Client: A helix tyrosine stands out in this site on my target, the Acinetobacter sulfurtransferase complex subunit TusB.

The target sequence is: MKSNQTLYLVQSTYAHTDAALNKLLQIHTMHDAIILMGDSVLFAEDQRLMHLENIYILENDAEILVSNLPTHIQCIHYAQFADLILNFTRSISLK

My starting nanobody is: EVQLVESGGGLVKPGGSLRLSCAASGFTGILFYMAWFRQAPGKEREFVSAILESGGTGYARSVKGRFTISRDNAKNSLYLQMNSLRAEDTAVYYCAALETSETEEEEETDLYWGQGTLVTVSS

A model of the two together, with the target as the first chain:
């Protein structure tokens, strides 16, 4: 496992997700991963995310989306979520 | 800090059942993710099942339909009901959790782990 890889958990409410994404862009590096959770998944098509890699949404959160996921975002089940947690040296929650 | 204590492991014959418990304490926020992992001798630790604070659940394919995860937020406890046990389920089972605060805009979190409880399935 490489050190310094960060998993970002975007757990903001809908109203706070704009600010959370702006902060994410300031601190995210190319080897990090991002999980959109809860209401933040409604920002899946946000232009700030279009050029980032390693963006994930849990399958149960994806159920609130009425449209298909953007091609740069992967829907994952809980086993894959567990793999992400175990493979990253730290996780940061953004609200 | 969060402490997780597992119990309920033991020796059981194939086809039998066990119920594992995990008592959580020492947290100040929300345990938004709780999970069971297991590690068999000579193998890597593997995901078994998880439950979100919101109620969503997930299972590894090898246990789906046989194991049921649940949590009791009033007792701060996580459970794993294991039915139709097989020899391949023999492992040390670990409780794990992620904590988040209700107020911090940016916060480091990491998995907390219990010490594990041994489940042996043998005829």
């Amino acid at each position: 496992m490489k050190s310094n890889q960060t998993l970002y958990l975007v757990q903001s409410t809908y109203a706070h997700t704009d600010a959370a994404l702006n902060k994410l862009l300031q601190i995210h590096t190319m080897h990090d991963a991002i999980i959109l959770m809860g209401d933040s998944v409604l920002f899946a098509e946000d232009q700030r995310l279009m050029h980032l890699e390693n963006i994930y949404i849990l399958e149960n959160d994806a159920e609130i989306l009425v449209s298909n996921l953007p091609t740069h975002i992967q829907c994952i089940h809980y086993a894959q979520f567990a793999d992400l947690i175990l493979n990253f040296t730290r996780s940061i929650s953004l609200k | 800090e969060v402490q997780l204590v597992e119990s309920g492991g033991g020796l059981v014959k194939p086809g039998g059942s066990l119920r594992l418990s995990c008592a959580a304490s020492g947290f100040t926020g929300i345990l938004f993710y709780m999970a069971w992992f297991r590690q068999a001798p000579g193998k890597e630790r593997e995901f078994v099942s998880a439950i979100l604070e919101s109620g969503g659940t997930g299972y590894a394919r090898s246990v789906k339909g046989r194991f049921t995860i649940s949590r009791d937020n009033a007792k701060n406890s996580l459970y794993l009901q294991m039915n139709s046990l097989r020899a391949e389920d023999t492992a040390v089972y670990y409780c794990a959790a992620l904590e988040t605060s209700e107020t911090e805009e940016e916060e480091e979190t990491d998995l907390y782990w219990g010490q594990g409880t041994l489940v042996t399935v043998s005829s």

How do they meet?

Consultant: The structures are modelled rather than measured, so read every effect on binding as a prediction. Numbering is sequential, not by antibody convention. That tyrosine, Y78, begins a helical face running through F81, A82, I85 and L86, covered by the nanobody's loops and framework. CDR3 also pairs its backbone with target S91, S93 and K95. Each step alters the incumbent, the best design so far; substituted residues are always the binder's, and their partners the target's.

Client: Take E106V with T109V, in CDR3. E106 forms a salt bridge with K23 and touches I92 and L94, while T109 pairs with S91.

Consultant: The modelled interface improves, and both substitutions carry forward. V106 keeps L94, while binder E105 takes over the K23 bridge. V109 preserves the backbone pairing. Valine favors extended strands, which may help at either position.

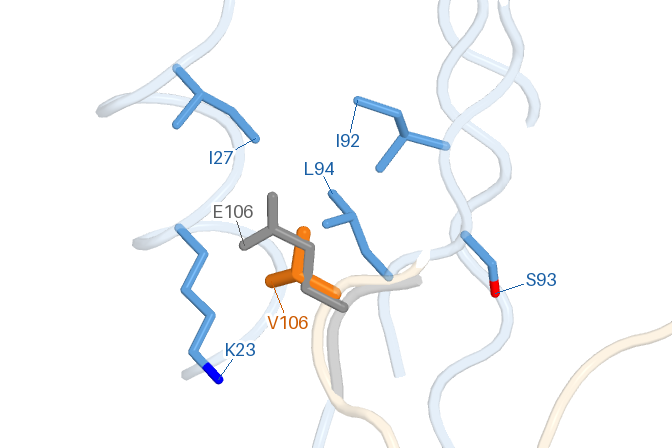
E106V near target K23, I92 and L94, with the old side chain gray, the new one orange and target residues blue. Each close-up shows one of several predicted models, with close polar atoms joined by dashes; only those that persist from model to model count as bonds in the text.

Client: What about T103D with V106E? T103 has no stable partner, and V106 rests against L94.

Consultant: The prediction is essentially level, so the incumbent stays. D103 finds no lasting contact either, and E106 recovers I92 and reclaims the K23 bridge from binder E105. This hints that V109 matters more to the earlier gain, though T103D clouds the comparison.

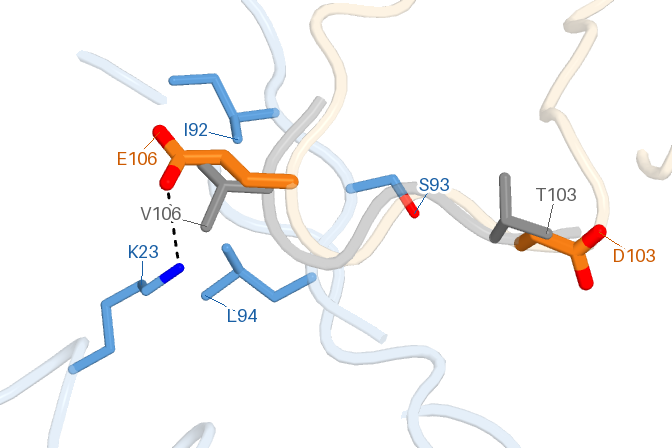
V106E and T103D, with target K23, I92 and L94.

Client: Suppose V106E comes with F32P instead. F32, in CDR1, lies against L9, Q11 and M37.

Consultant: That pair is predicted to weaken binding. E106 makes the same contacts again, but P32 only grazes Q11, and some framework packing on the helix disappears. Proline is the likelier culprit, since it removes a broad ring and constrains the loop.

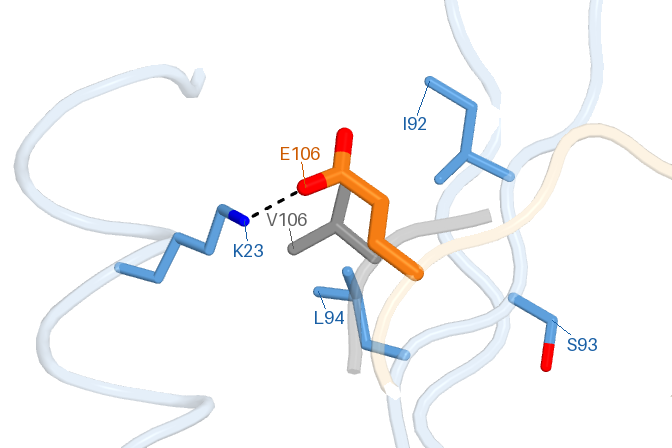
V106E beside target K23, I92 and L94.

Client: And L52W with L98W? L52 touches Y78, and L98 touches I85.

Consultant: This step comes out behind in the prediction. W52 reaches target M37, L58, Y78 and F81 and hydrogen bonds to Y78, while W98 meets L9, F81 and I85. Those gains don't explain the result, although binder F32 loses M37, which could signal crowding.

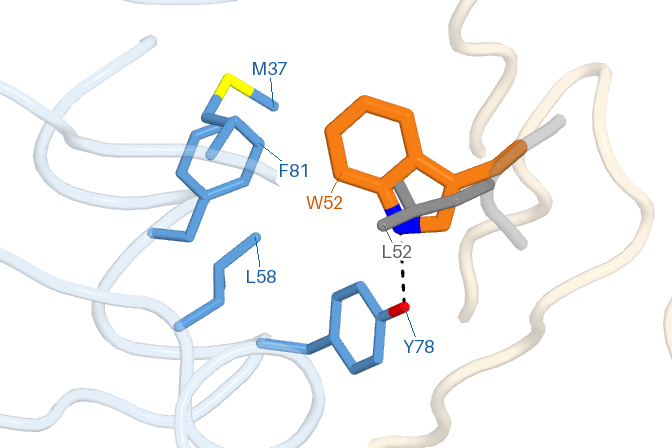
L52W among target M37, L58, Y78 and F81.

Client: How do E105D and V109S fare? E105 bridges to K23, leans on it and pairs with K95's backbone; V109 pairs with and rests on S91.

Consultant: They are computed to be unfavorable. Both backbone pairings and the K23 bridge survive, but the shorter side chains stop packing against K23 and S91, and binder E107 loses its salt bridge to K95. Backbone pairing alone seems insufficient here.

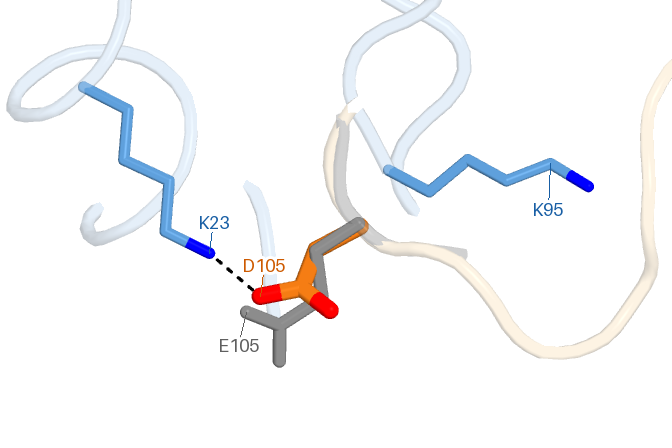
E105D with target K23 and K95.

Client: Consider G58L and E108W. Binder G58 just brushes Y78, and E108 lies against R90.

Consultant: The modelled interface deteriorates sharply. The new leucine contacts Y78 as binder F47 loses it, and W108 meets I92 instead of R90. The leucine may displace useful framework packing, but either substitution could be responsible.

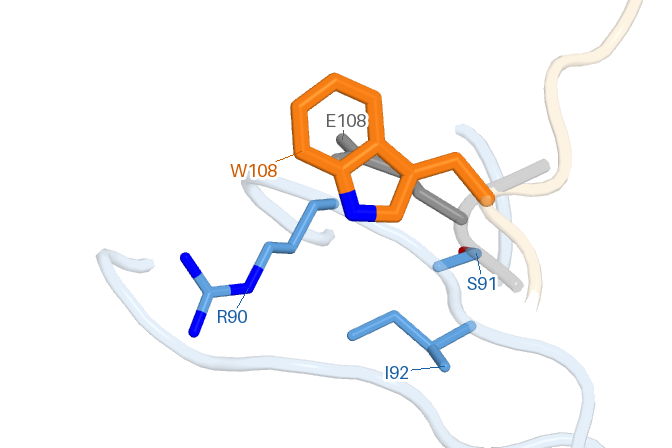
E108W alongside target R90, S91 and I92.

Client: What happens with F32P and V109T? F32 covers L9, Q11 and M37, and V109 sits against S91.

Consultant: By the model, this design is far less likely to bind. It has no reliable placement on the target, so there are no contacts to interpret. Losing the ring while undoing a possibly helpful valine may compound the damage.

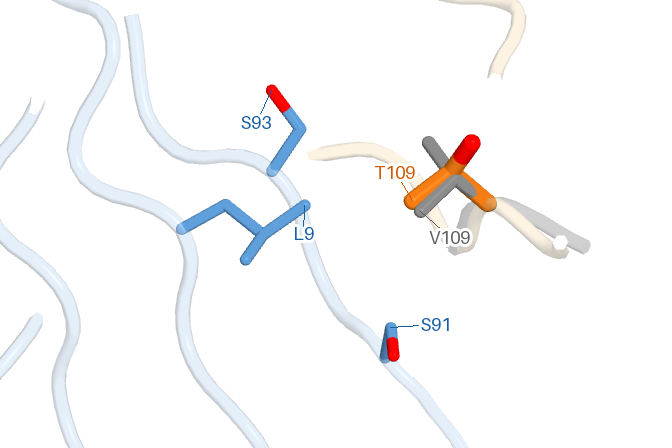
V109T with target L9, S91 and S93.

Client: Then E104Y with V109Q? E104 has a backbone hydrogen bond to K95, and V109 again has S91.

Consultant: Predicted binding weakens. Y104 loses that bond and scarcely reaches K95, while Q109 keeps the pairing and adds contact with S93. The cost could be the lost bond or glutamine's lower preference for strands.

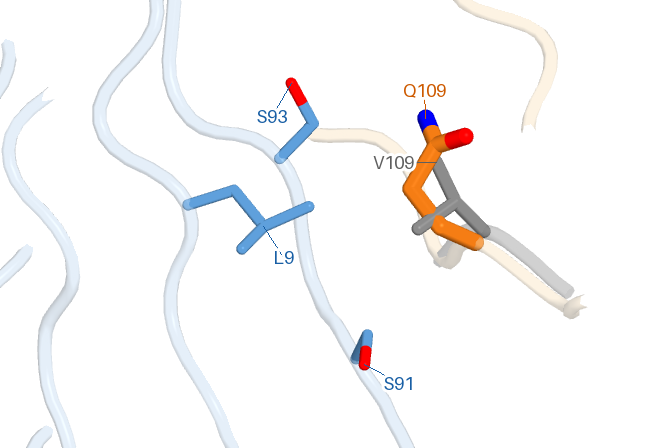
V109Q near target L9, S91 and S93.

Client: What of Y33I and A50R? Y33 rests on F81, and A50 on Y78.

Consultant: They come out far behind in the prediction, and no dependable binding arrangement emerges. Plausibly a long, charged arginine fits poorly against this aromatic patch, or isoleucine cannot replace the ring.

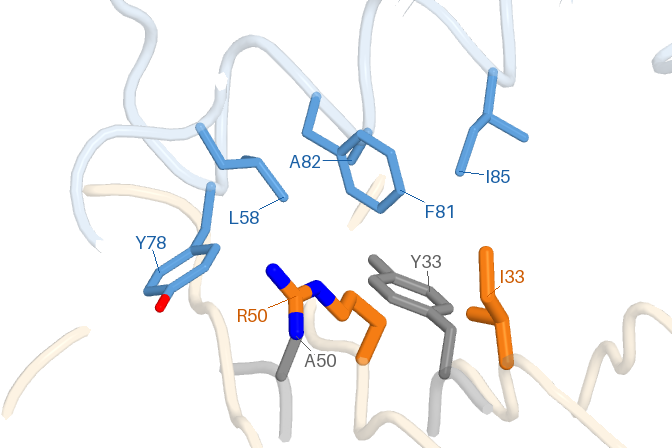
Y33I and A50R, with target Y78, F81 and A82.

Client: How about Y33F with L52T? Their present partners are F81 and Y78, respectively.

Consultant: The pair is predicted to strengthen binding and joins the incumbent. F33 touches both Y78 and F81, and T52 adds a hydrogen bond to Y78 while staying against it. Binder L98 gains F81, and binder L111 gains L86. A nonpolar ring beside a small polar residue may let the helix sit more snugly, though the credit cannot be divided.

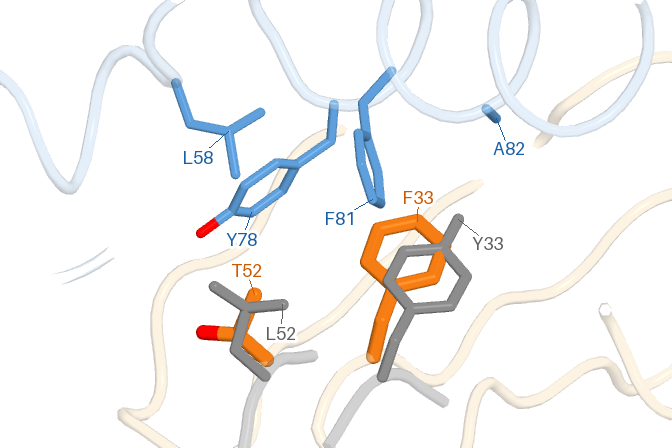
Y33F and L52T beside target Y78, F81 and A82.

Client: Now G56L and V106L. G56 skims N60 and Y78, and V106 currently contacts K23 and L94.

Consultant: This step is computed to be strongly unfavorable. L56 settles against N60 and L106 adds I92, so the contacts offer no explanation. Perhaps CDR2 needs a backbone shape that glycine adopts more easily.

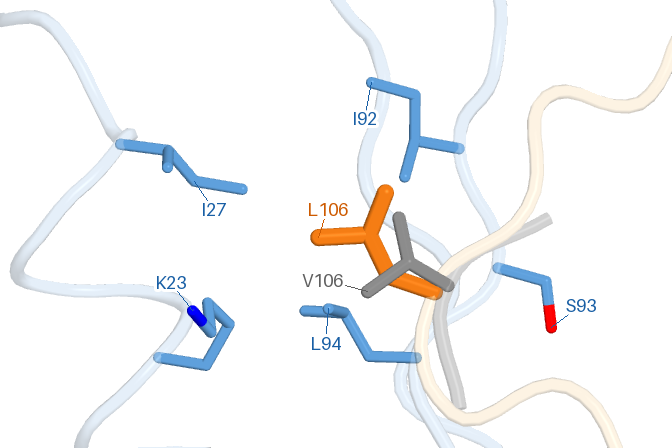
V106L near target K23, I92 and L94.

Client: And A50I with E107Q? A50 touches Y78; E107 pairs with S93 and forms a salt bridge with K95.

Consultant: The design is less likely to bind, by the model. Q107 keeps the pairing but, being neutral, loses the bridge. I50 reaches Y78 and F81, while binder F33 and F47 lose Y78 and binder F32 loses L9. Both lost charge and added bulk may contribute.

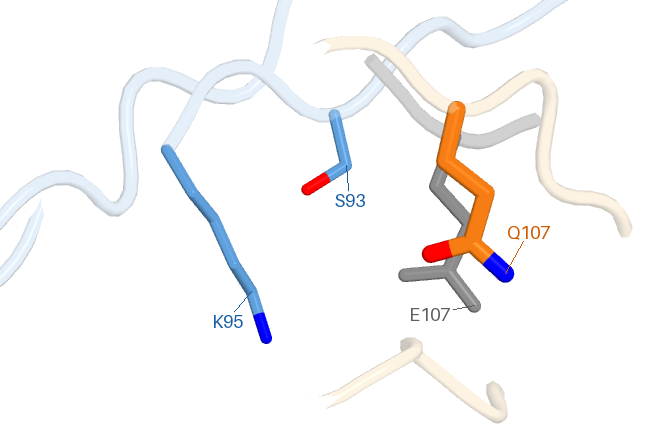
E107Q with target S93 and K95.

Client: What do F32L and E108D do? F32 spans L9, Q11 and M37, while E108 now only grazes R90, S91 and I92.

Consultant: They are predicted to weaken binding greatly. L32 retains just M37, and binder L98 and L111 lose helix contacts. D108 stays as peripheral as the glutamate, so suspicion falls mainly on the missing ring.

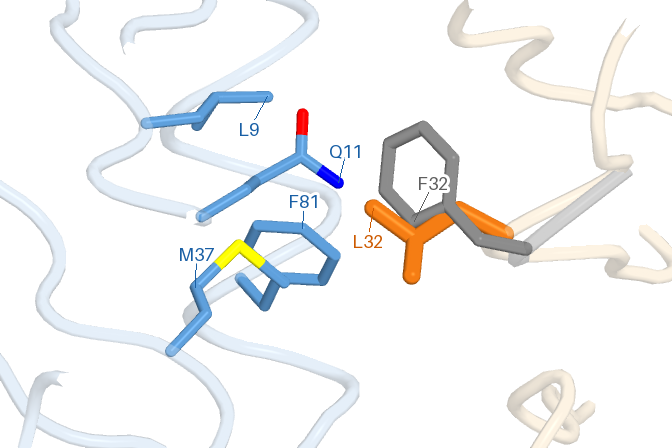
F32L among target L9, Q11 and M37.

Client: Take A50H with S101W. A50 sits against Y78, and S101 has a backbone hydrogen bond to K95.

Consultant: Here the modelled interface deteriorates markedly. Both contacts persist, but binder L98 loses I85 and binder L111 loses L86. Either larger side chain might shift CDR3 away from the helix.

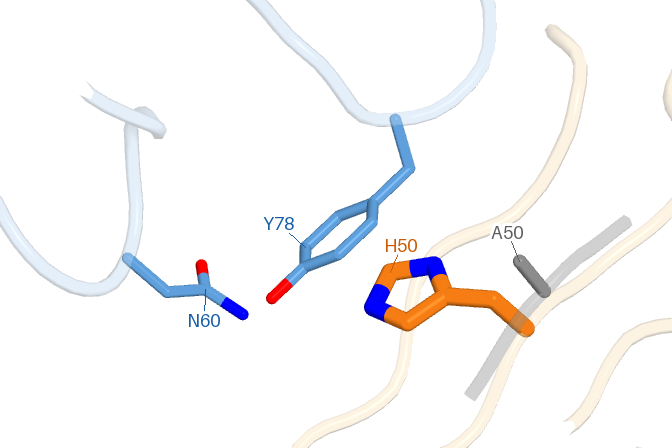
A50H near target N60 and Y78.

Client: How about F32T and T52V? F32 has L9, Q11 and M37, and T52 touches and hydrogen bonds to Y78.

Consultant: In the prediction, they come out behind. T32 hardly reaches Q11, V52 touches Y78 without a hydroxyl to bond with, and binder L98 loses F81 and I85. The ring and the hydrogen bond may both be missed.

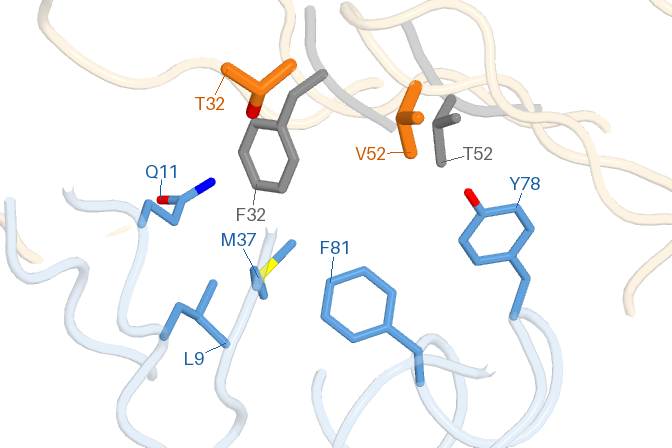
F32T and T52V, with target L9, Q11, M37 and Y78.

Client: And T103D with L111F? T103 still lacks a stable partner, and L111 lies on I85 and L86.

Consultant: These substitutions are computed to be favorable, and both are kept. F111 holds I85 and L86 and extends to A82, while D103 makes no lasting contact. Broader coverage of the nonpolar helix face is the likelier reason, though L111F never appears alone.

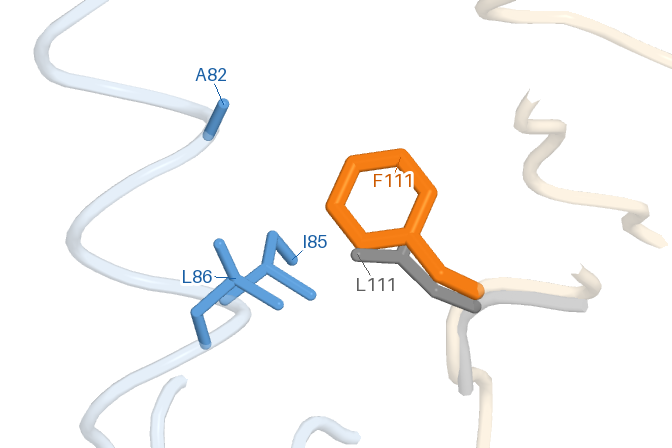
L111F against target A82, I85 and L86.

Client: Where does that leave the design?

Consultant: The overall best carries Y33F, L52T, T103D, E106V, T109V and L111F. It comes out far ahead of the start in the prediction, with a confidently modelled interface.

Its sequence is: EVQLVESGGGLVKPGGSLRLSCAASGFTGILFFMAWFRQAPGKEREFVSAITESGGTGYARSVKGRFTISRDNAKNSLYLQMNSLRAEDTAVYYCAALETSEDEEVEEVDFYWGQGTLVTVSS

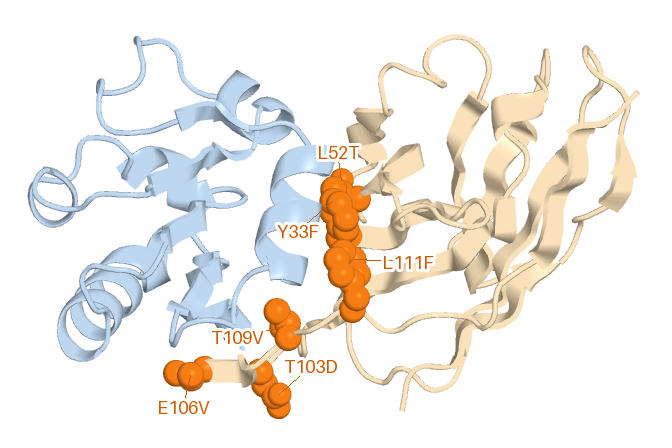
The whole final complex, with the target pale blue, the binder pale orange and side chains that differ from the start as orange spheres.

Client: So what does this target want from a binder?

Consultant: The predictions favor a nonpolar, largely aromatic cover for the target helix from Y78 to L86, supplied by binder F33, F37, F47, L98 and F111. They also favor phenylalanine at binder position 32, against target Q11 and M37; every design with proline, leucine or threonine there falls behind. Around target Y78, the preferred rings have small neighbors in binder A50, T52, G56 and G58.

Along the target's terminal strand, the favored CDR3 pairs its backbone at E105, V109 and E107 with target K95, S91 and S93, respectively. Valine is the preferred choice at binder position 109, and glutamate at 107 supplies a salt bridge to target K95. Binder position 106 appears to tolerate valine or glutamate.

Because the substitutions come in pairs, these individual preferences are inferences. Taken together, the predictions argue against removing the CDR1 rings, neutralizing binder E107 or crowding target Y78 with larger side chains, even when they add contacts.